# A nanobody against a Bdellovibrionales MPN domain-containing protein

A histidine on a helix marks the binding site on this target, an MPN domain-containing protein from Bdellovibrionales. The sequence shown may be only one domain of it.

Target: MKNLSSPDSIYHHLLPHVSFEQEEFWVLAMTSHLDLIQQKCLFRGTVDHCLIHPRDIFRYALSVNATGIVLVHTHPSGLSTPSHEDILVTKDLVAAAKLMKIPIWDHIIFTSADYFSFKKKHLL

Starting nanobody: QVQLVESGGGLVQAGGSLRLSCVVSGSISSFSVDGWYRQAPGKQRELVAAIISEGTTYYVDSVKGRFTISKDNAKKTVYLQMNSLKPEDTADYFCNLGRLGRGIKSVWGQGTQVTVSS

Modelled complex:
Amino acid sequence: MKNLSSPDSIYHHLLPHVSFEQEEFWVLAMTSHLDLIQQKCLFRGTVDHCLIHPRDIFRYALSVNATGIVLVHTHPSGLSTPSHEDILVTKDLVAAAKLMKIPIWDHIIFTSADYFSFKKKHLL
Amino acid sequence: QVQLVESGGGLVQAGGSLRLSCVVSGSISSFSVDGWYRQAPGKQRELVAAIISEGTTYYVDSVKGRFTISKDNAKKTVYLQMNSLKPEDTADYFCNLGRLGRGIKSVWGQGTQVTVSS
Repeated sequence: MKNLSSPDSIYHHLLPHVSFEQEEFWVLAMTSHLDLIQQKCLFRGTVDHCLIHPRDIFRYALSVNATGIVLVHTHPSGLSTPSHEDILVTKDLVAAAKLMKIPIWDHIIFTSADYFSFKKKHLL
Repeated sequence: QVQLVESGGGLVQAGGSLRLSCVVSGSISSFSVDGWYRQAPGKQRELVAAIISEGTTYYVDSVKGRFTISKDNAKKTVYLQMNSLKPEDTADYFCNLGRLGRGIKSVWGQGTQVTVSS
């Protein structure tokens, strides 16, 4: 079972699976020991950021008995810094995660060259 | 309706300082995220600074230690204090105030131009 305890480990693990042709939004379902249970791309699409809903994320997390989750989305632009929508969505999802008691351990923005960790930058 | 008006931009020499103001008008006086963004010609708009919650702020690495975001709830104003300005800080600066909630779009101002000459 793959241990994914750092943004760098998550980036190198998931990078071969993502595409930068469009924005993708992934959930990594994790054990309490930060071992990967399962991963899924929940959304692929154009720049309409309003498609991400807590219901879809936690339906998946519950279906695989996740203890906690990591969120990943891709920026085809190559700029790993978050947009205002990324920050708002993340704050909304963290609030929902507190109610569900399934923590979001990180949200990571991928480009083909680098990443931005919300946790590491104190946005989470 | 909520409207945002940025002010305080201008031409300044490298090493100088400016204070940007974003005055919020309308029926809503609080937001979940208060942010300043900038857009240089030919580049994408980037987040510069944000107030995420009481006492929690974010700064992009290129401005950390030089810029300070703050707000005054009584004056309904969000500020960006910009010190030690560099030519690469030249951009249009926009405030953006976002609310949590389904379908809520963030509110943008018209921007204020900052030009830093060498």

All structures and binding outcomes here are computed, and none has been checked by experiment. Numbering is sequential along each chain rather than by an antibody scheme. Changes are always to the binder, and three-letter names refer to the target unless assigned to the binder.

At the start, that histidine, His84, meets the binder's Tyr37, Asn96, Ser106 and Trp108. The backbones of CDR1 and CDR2 hydrogen-bond to Lys91, and the binder's Asp61 forms a salt bridge with Lys121.

## The helix face from His84 to Lys91

The first design changes valine 33 to tyrosine in CDR1, where the valine rests against Ile87 and Leu88. From what the model says, this likely diminishes binding. No reliable pose emerges, perhaps because the ring is too large to fit against the helix.

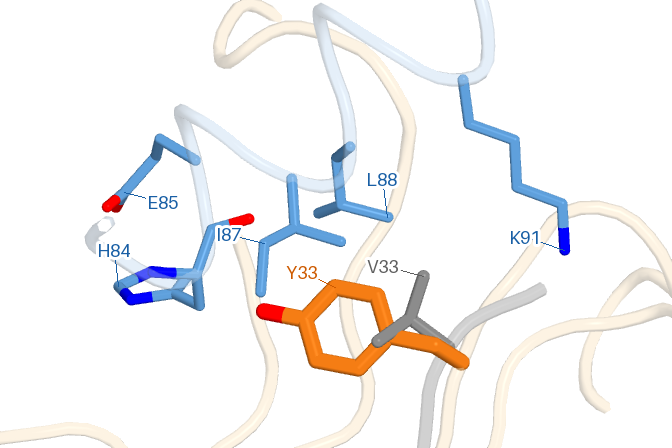
Valine 33 to tyrosine, overlaid on the earlier pose near Ile87 and Leu88, with the old side chain gray, the new one orange and target residues blue. Dashes in these pictures mark polar contacts in a single prediction; the description keeps to bonds found in a majority of the models.

The next changes serine 53 to threonine and glycine 55 to aspartate in CDR2, and serine 106 to alanine in CDR3. Serine 53 grazes Lys91, the glycine has no stable contact, and serine 106 hydrogen-bonds to His84. The set reads as a predicted loss for binding. The pose is uncertain, though removing the hydroxyl that meets His84 may contribute.

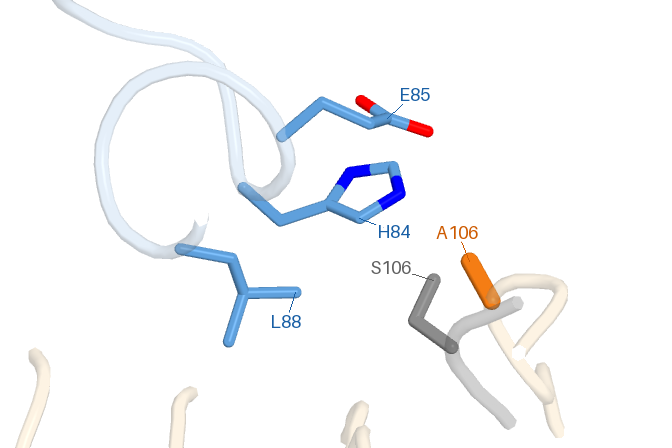
Serine 106 to alanine, overlaid on the earlier pose near His84 and Glu85.

Another design changes valine 33 to lysine, tyrosine 58 to phenylalanine and asparagine 96 to tyrosine, one in each CDR. The valine contacts Ile87 and Leu88, the tyrosine Phe116 and Leu123, and the asparagine His84. Predicted affinity stands below that of the starting design, which remains the best so far. The binder cannot be placed reliably; crowding at the helix is one possible cause.

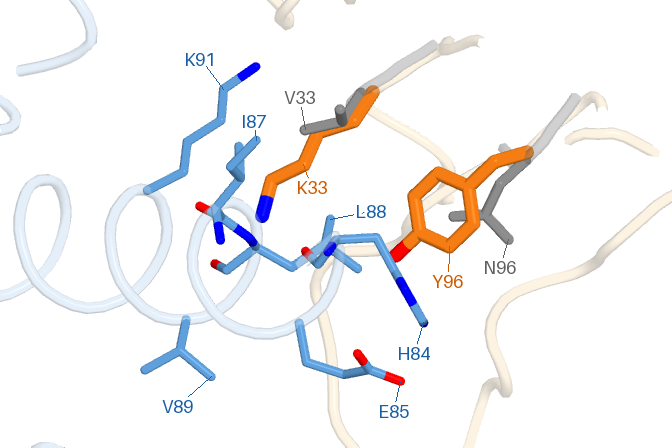
Valine 33 to lysine and asparagine 96 to tyrosine, overlaid on the earlier pose near His84, Ile87 and Leu88.

## CDR3 and CDR1 along the helix

In CDR3, leucine 100 to lysine comes with glycine 101 to glutamate. The leucine lies against Lys91 and Asp92, while the glycine has no regular partner. With this pair, the binder is predicted to grip the target better, and both changes carry forward. The lysine makes no lasting contact and the glutamate only brushes Cys50, but the pose shifts. The binder's Leu47 gains Ser83 and His84, its Ile52 takes over Ile87 from its Val33, and both backbone bonds to Lys91 disappear. The gain may come from this repositioning.

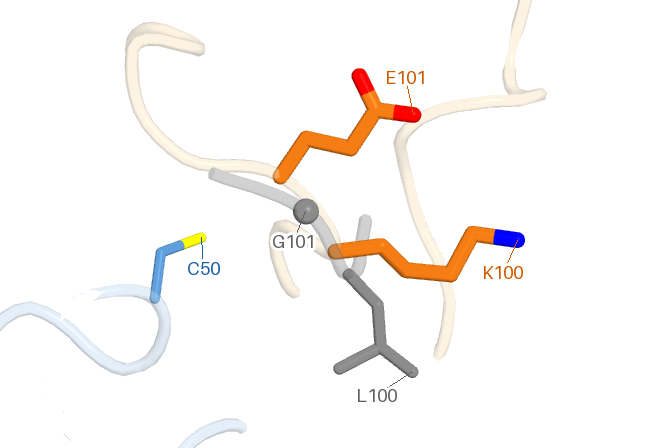
Leucine 100 to lysine and glycine 101 to glutamate near Cys50, with the old binder overlaid on the new pose.

The same loop then takes leucine 97 to glycine, glycine 98 to asparagine and arginine 99 to glutamine. The first two lightly touch Glu85, the glycine also His84, and the arginine holds Glu85 by a salt bridge and a backbone hydrogen bond. If the binder takes on these changes, its predicted engagement is severely impaired. No dependable pose results, and losing the charge pair is a plausible contributor.

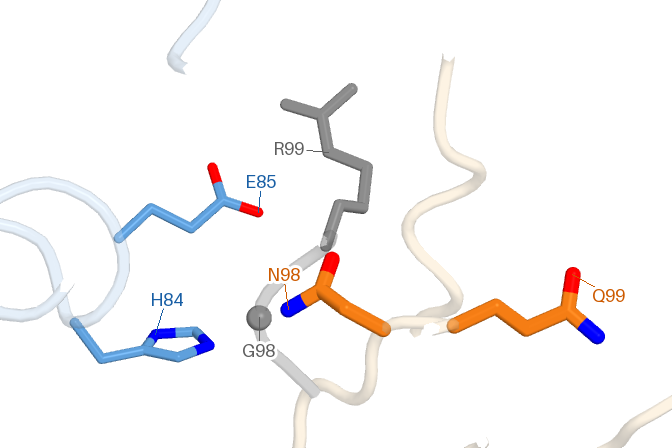
Glycine 98 to asparagine and arginine 99 to glutamine, overlaid on the earlier pose near His84 and Glu85.

Back in CDR1, valine 33 to serine replaces a residue that now lacks a stable contact. The model suggests this enhances binding, making it the best design so far. The serine skims His84 and Leu88, while the binder's Asn96 and Arg102 gain hydrogen bonds to His84 and the Leu51 backbone, respectively. A small polar group probably lets the binder settle around the histidine.

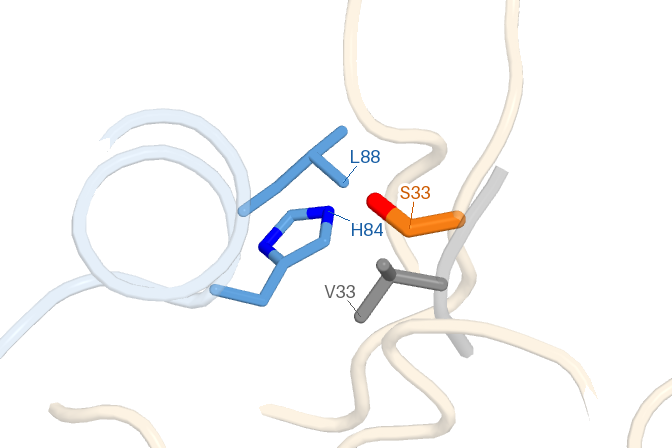
Valine 33 to serine beside His84 and Leu88.

## CDR2 and the Ile87–Leu123 patch

One design combines aspartate 34 to phenylalanine, glycine 35 to serine and tyrosine 58 to valine. The two CDR1 residues graze His84, and the CDR2 tyrosine now covers Ile87 and Leu123. This amounts to a large predicted loss for binding. Without a trustworthy pose, added bulk near His84 and loss of the tyrosine ring are both candidate causes.

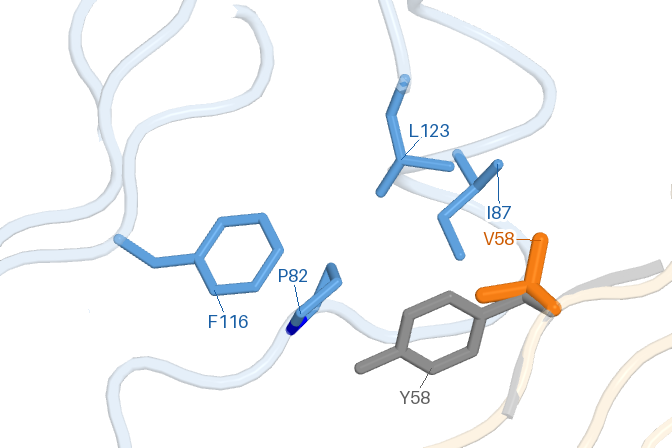
Tyrosine 58 to valine, overlaid on the earlier pose near Pro82, Ile87, Phe116 and Leu123.

The next pairs serine 53 to aspartate, at the edge of Lys91, with tyrosine 58 to leucine, over the same hydrophobic patch. Computed affinity stands far below that of the best design so far. The pose is again unresolved. Aliphatic side chains may substitute poorly for the broad ring, although position 58 never changes alone.

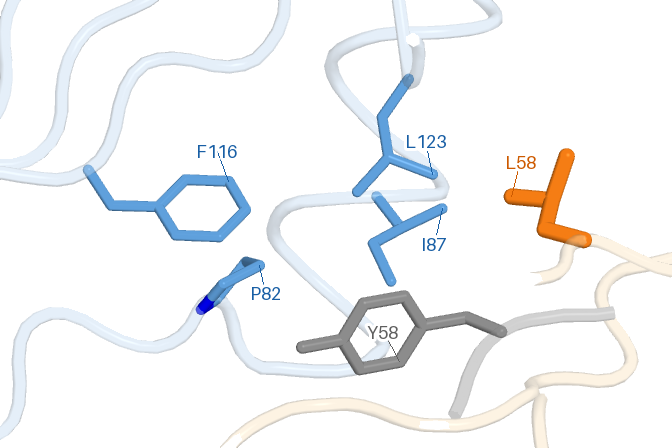
Tyrosine 58 to leucine beside Pro82, Ile87, Phe116 and Leu123.

## The Leu51 edge and the space around His84

Arginine 102 to lysine alters a CDR3 residue that lies against Phe43 and Leu51 and hydrogen-bonds to the Leu51 backbone. With lysine, the modelled binder grips about the same, so arginine stays. Only the Leu51 packing survives, suggesting that the other contacts are dispensable.

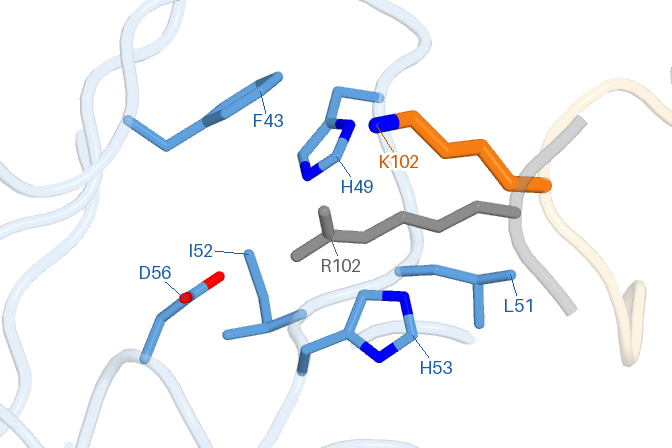
Arginine 102 to lysine beside Phe43 and Leu51.

Serine 33 to leucine, isoleucine 52 to tyrosine and glycine 98 to histidine come together. The serine skims His84 and Leu88, the isoleucine contacts both plus Ile87, and the glycine backbone bonds to His84. If the binder adopts all three, its engagement is expected to suffer greatly. No convincing pose appears; the larger side chains may overfill the space around the helix.

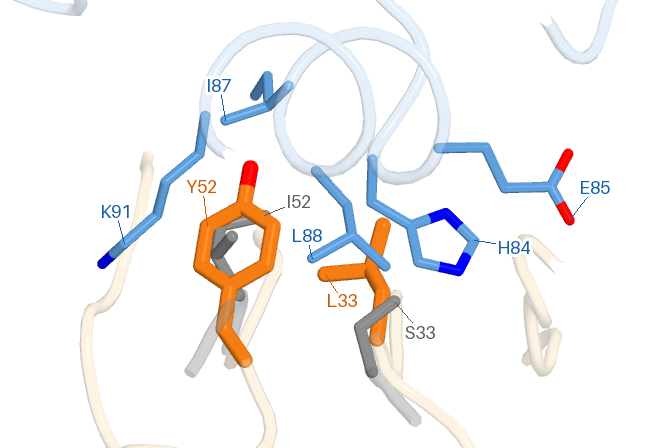
Isoleucine 52 to tyrosine and serine 33 to leucine, overlaid on the earlier pose near His84, Ile87 and Leu88.

Serine 32 to tyrosine, at a light CDR1 contact with Leu88, accompanies arginine 102 to tryptophan, at Phe43 and Leu51. According to the model, the pair sharply diminishes binding. The tyrosine still only grazes Leu88, and the tryptophan meets the target's Ile52. Despite new hydrogen bonds to His84 and Glu85 elsewhere, the binder's Arg99 loses its links to Asp48 and Glu85, which may explain the drop.

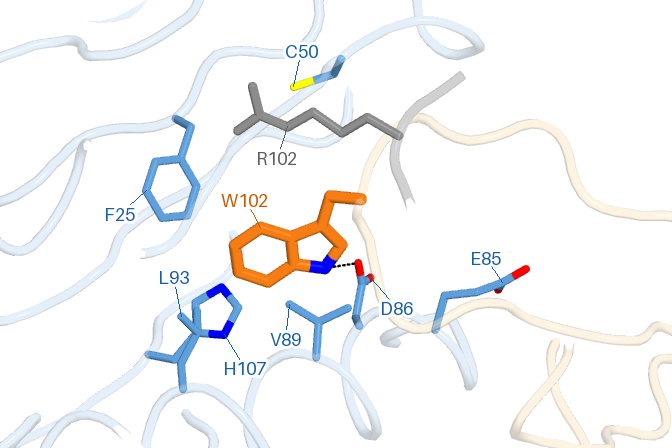
Arginine 102 to tryptophan with Phe25, Cys50, Glu85 and Val89, the old binder overlaid on the new pose.

Glycine 35 to tyrosine adds a ring where CDR1 just reaches His84. This reads as a heavy predicted loss for binding. The model finds no secure pose, plausibly for lack of room.

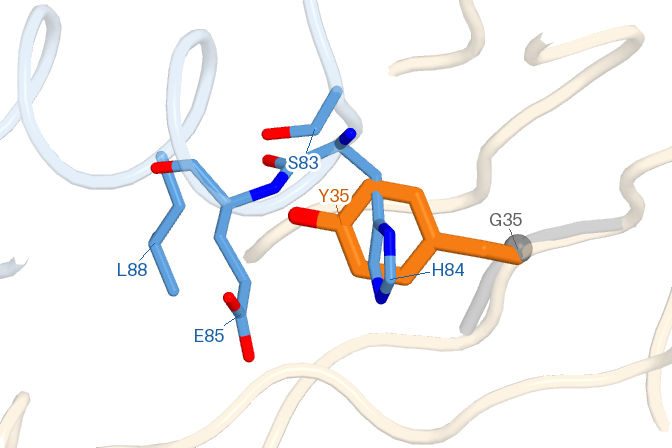
Glycine 35 to tyrosine, overlaid on the earlier pose near Ser83, His84 and Glu85.

Glycine 35 to leucine puts an aliphatic side chain at that same light contact. Predicted affinity falls far below that of the best design so far. This pose is also uncertain, and the two single changes suggest that bulk does not fit here.

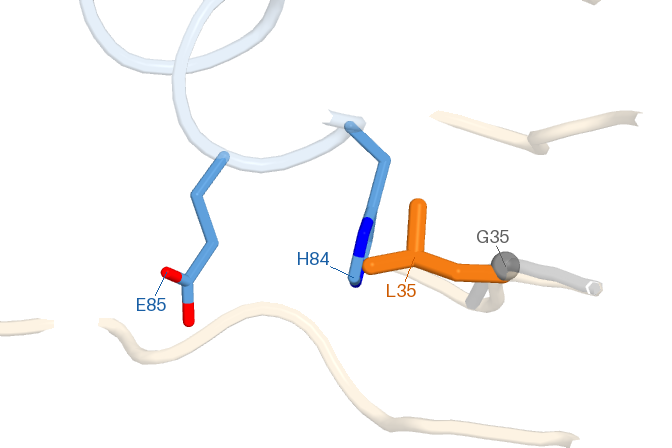
Glycine 35 to leucine, overlaid on the earlier pose near His84 and Glu85.

Glycine 98 to asparagine, now alone, replaces a CDR3 residue whose backbone bonds to His84. With it, the binder is predicted to grip far worse. The asparagine leans on Glu85 and Leu88 instead. His84 gains a hydrogen bond from the binder's Ser33 but loses bonds from its Tyr37 and Asn96. A side chain at 98 probably keeps the loop backbone away from the histidine.

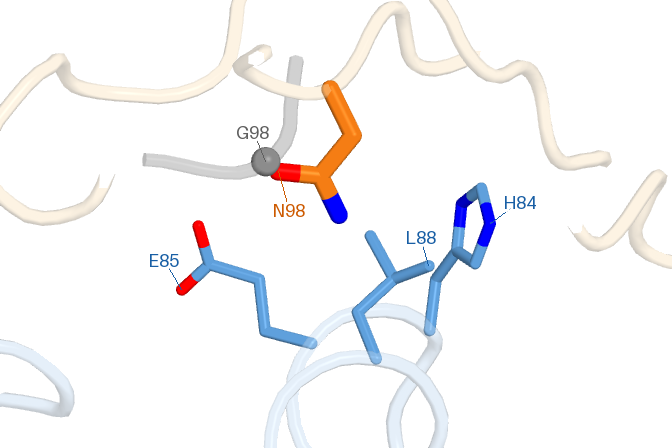
Glycine 98 to asparagine beside His84, Glu85 and Leu88.

Serine 33 to isoleucine and aspartate 34 to serine, both bordering His84, join arginine 102 to isoleucine at Phe43 and Leu51. If the binder takes these on, its modelled engagement is badly impaired. No reliable contacts explain this, though it fits a preference for a small residue at 33.

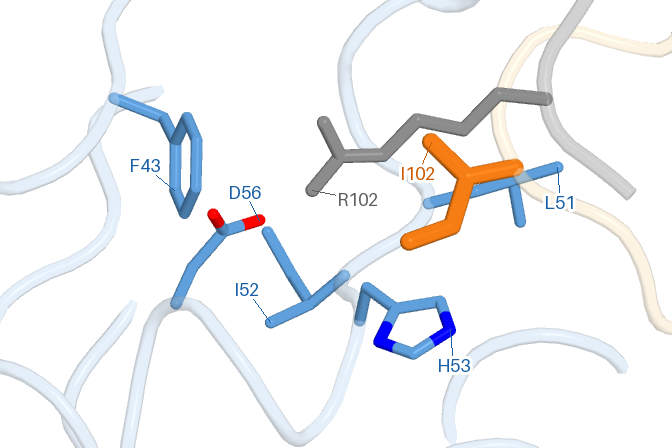
Arginine 102 to isoleucine, overlaid on the earlier pose near Phe43 and Leu51.

## The outer loops and the Lys91 rim

Isoleucine 28 to threonine and phenylalanine 31 to tyrosine alter CDR1 positions without stable contacts, while glutamate 101 to asparagine alters one that brushes Leu51. From what the model says, these likely have little effect on binding, and they are not kept. Their contacts stay as they were, consistent with peripheral positions.

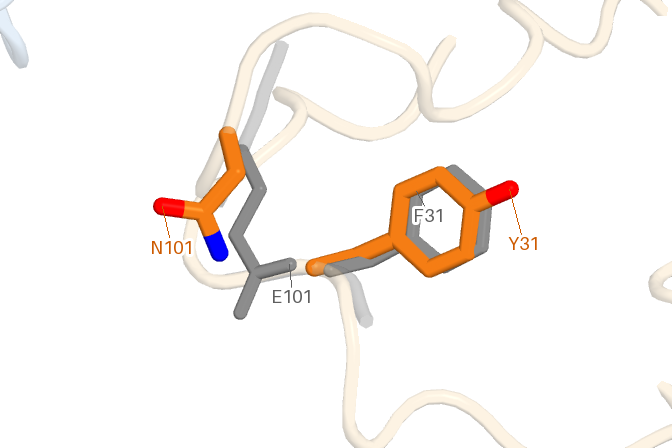
Glutamate 101 to asparagine and phenylalanine 31 to tyrosine, with no target residue near enough to draw.

Next come aspartate 34 to threonine, threonine 56 to glutamate in CDR2, and leucine 97 to valine. The aspartate lightly touches His84, the threonine Lys91, and the leucine His84 and Glu85. The result is a predicted loss for binding. The glutamate forms a salt bridge with Lys91, but the binder's Asn96 and Gly98 lose their backbone bonds to His84, and its Arg99 loses Asp48. The disturbance to CDR3 may outweigh the new charge pair.

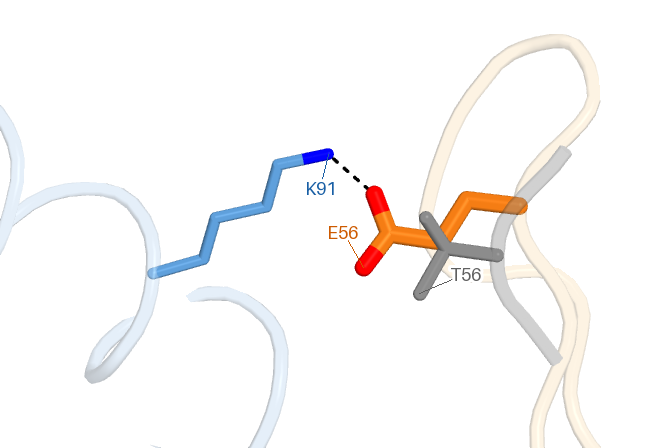
Threonine 56 to glutamate beside Lys91.

Serine 32 to alanine, serine 53 to threonine and threonine 56 to leucine alter residues that graze Leu88, in the first case, and Lys91, in the others. Predicted affinity stands above that of the best design so far, and all three are kept. The alanine now sits against Leu88 and the leucine against Lys91, while position 53 stays marginal. The binder's Ser33 bonds to His84, its Glu46 reaches Leu79 and its Tyr58 reaches Pro82, although its Tyr37 and Asn96 give up some His84 contacts. Nonpolar packing on Leu88 and the hydrocarbon stem of Lys91 may help, but no change can be credited alone.

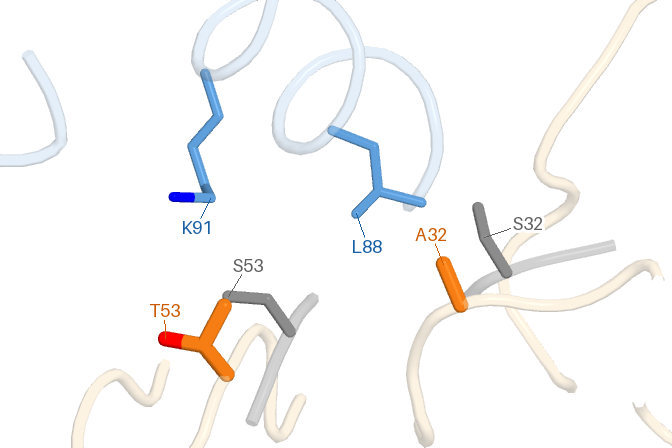
Serine 32 to alanine and serine 53 to threonine beside Leu88 and Lys91.

## The whole interface

This last design is the best overall, with a confidently modelled interface and far better predicted binding than the start. The binder carries Ala32, Ser33, Thr53, Leu56, Lys100 and Glu101.

Final nanobody: QVQLVESGGGLVQAGGSLRLSCVVSGSISSFASDGWYRQAPGKQRELVAAIITEGLTYYVDSVKGRFTISKDNAKKTVYLQMNSLKPEDTADYFCNLGRKERGIKSVWGQGTQVTVSS

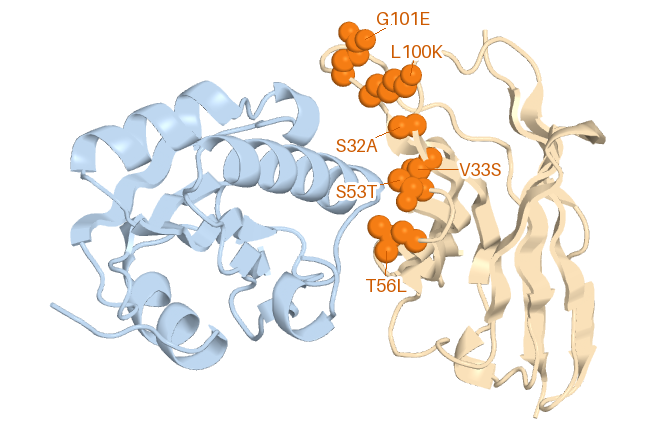
The final complex, with the target pale blue, the binder pale orange and side chains that differ from the start as orange spheres.

The predictions favor a binder that leaves room for His84, with serine at 33, glycine at 35 and 98, and its framework Tyr37 and Leu47 against the histidine. The favored design covers the neighbouring hydrophobic surface with alanine at 32, isoleucine at 52, leucine at 56 and tyrosine at 58, though the evidence for these comes from combined changes. It also pairs the binder's Arg99 with Glu85 and its Asp61, never varied, with Lys121. At 102, either arginine or lysine serves against Leu51.

The predictions argue against bulk at 33, 35 and 98, and against combinations that remove the ring at 58 or loosen CDR3 from His84 and Glu85, even when they add a salt bridge at the rim.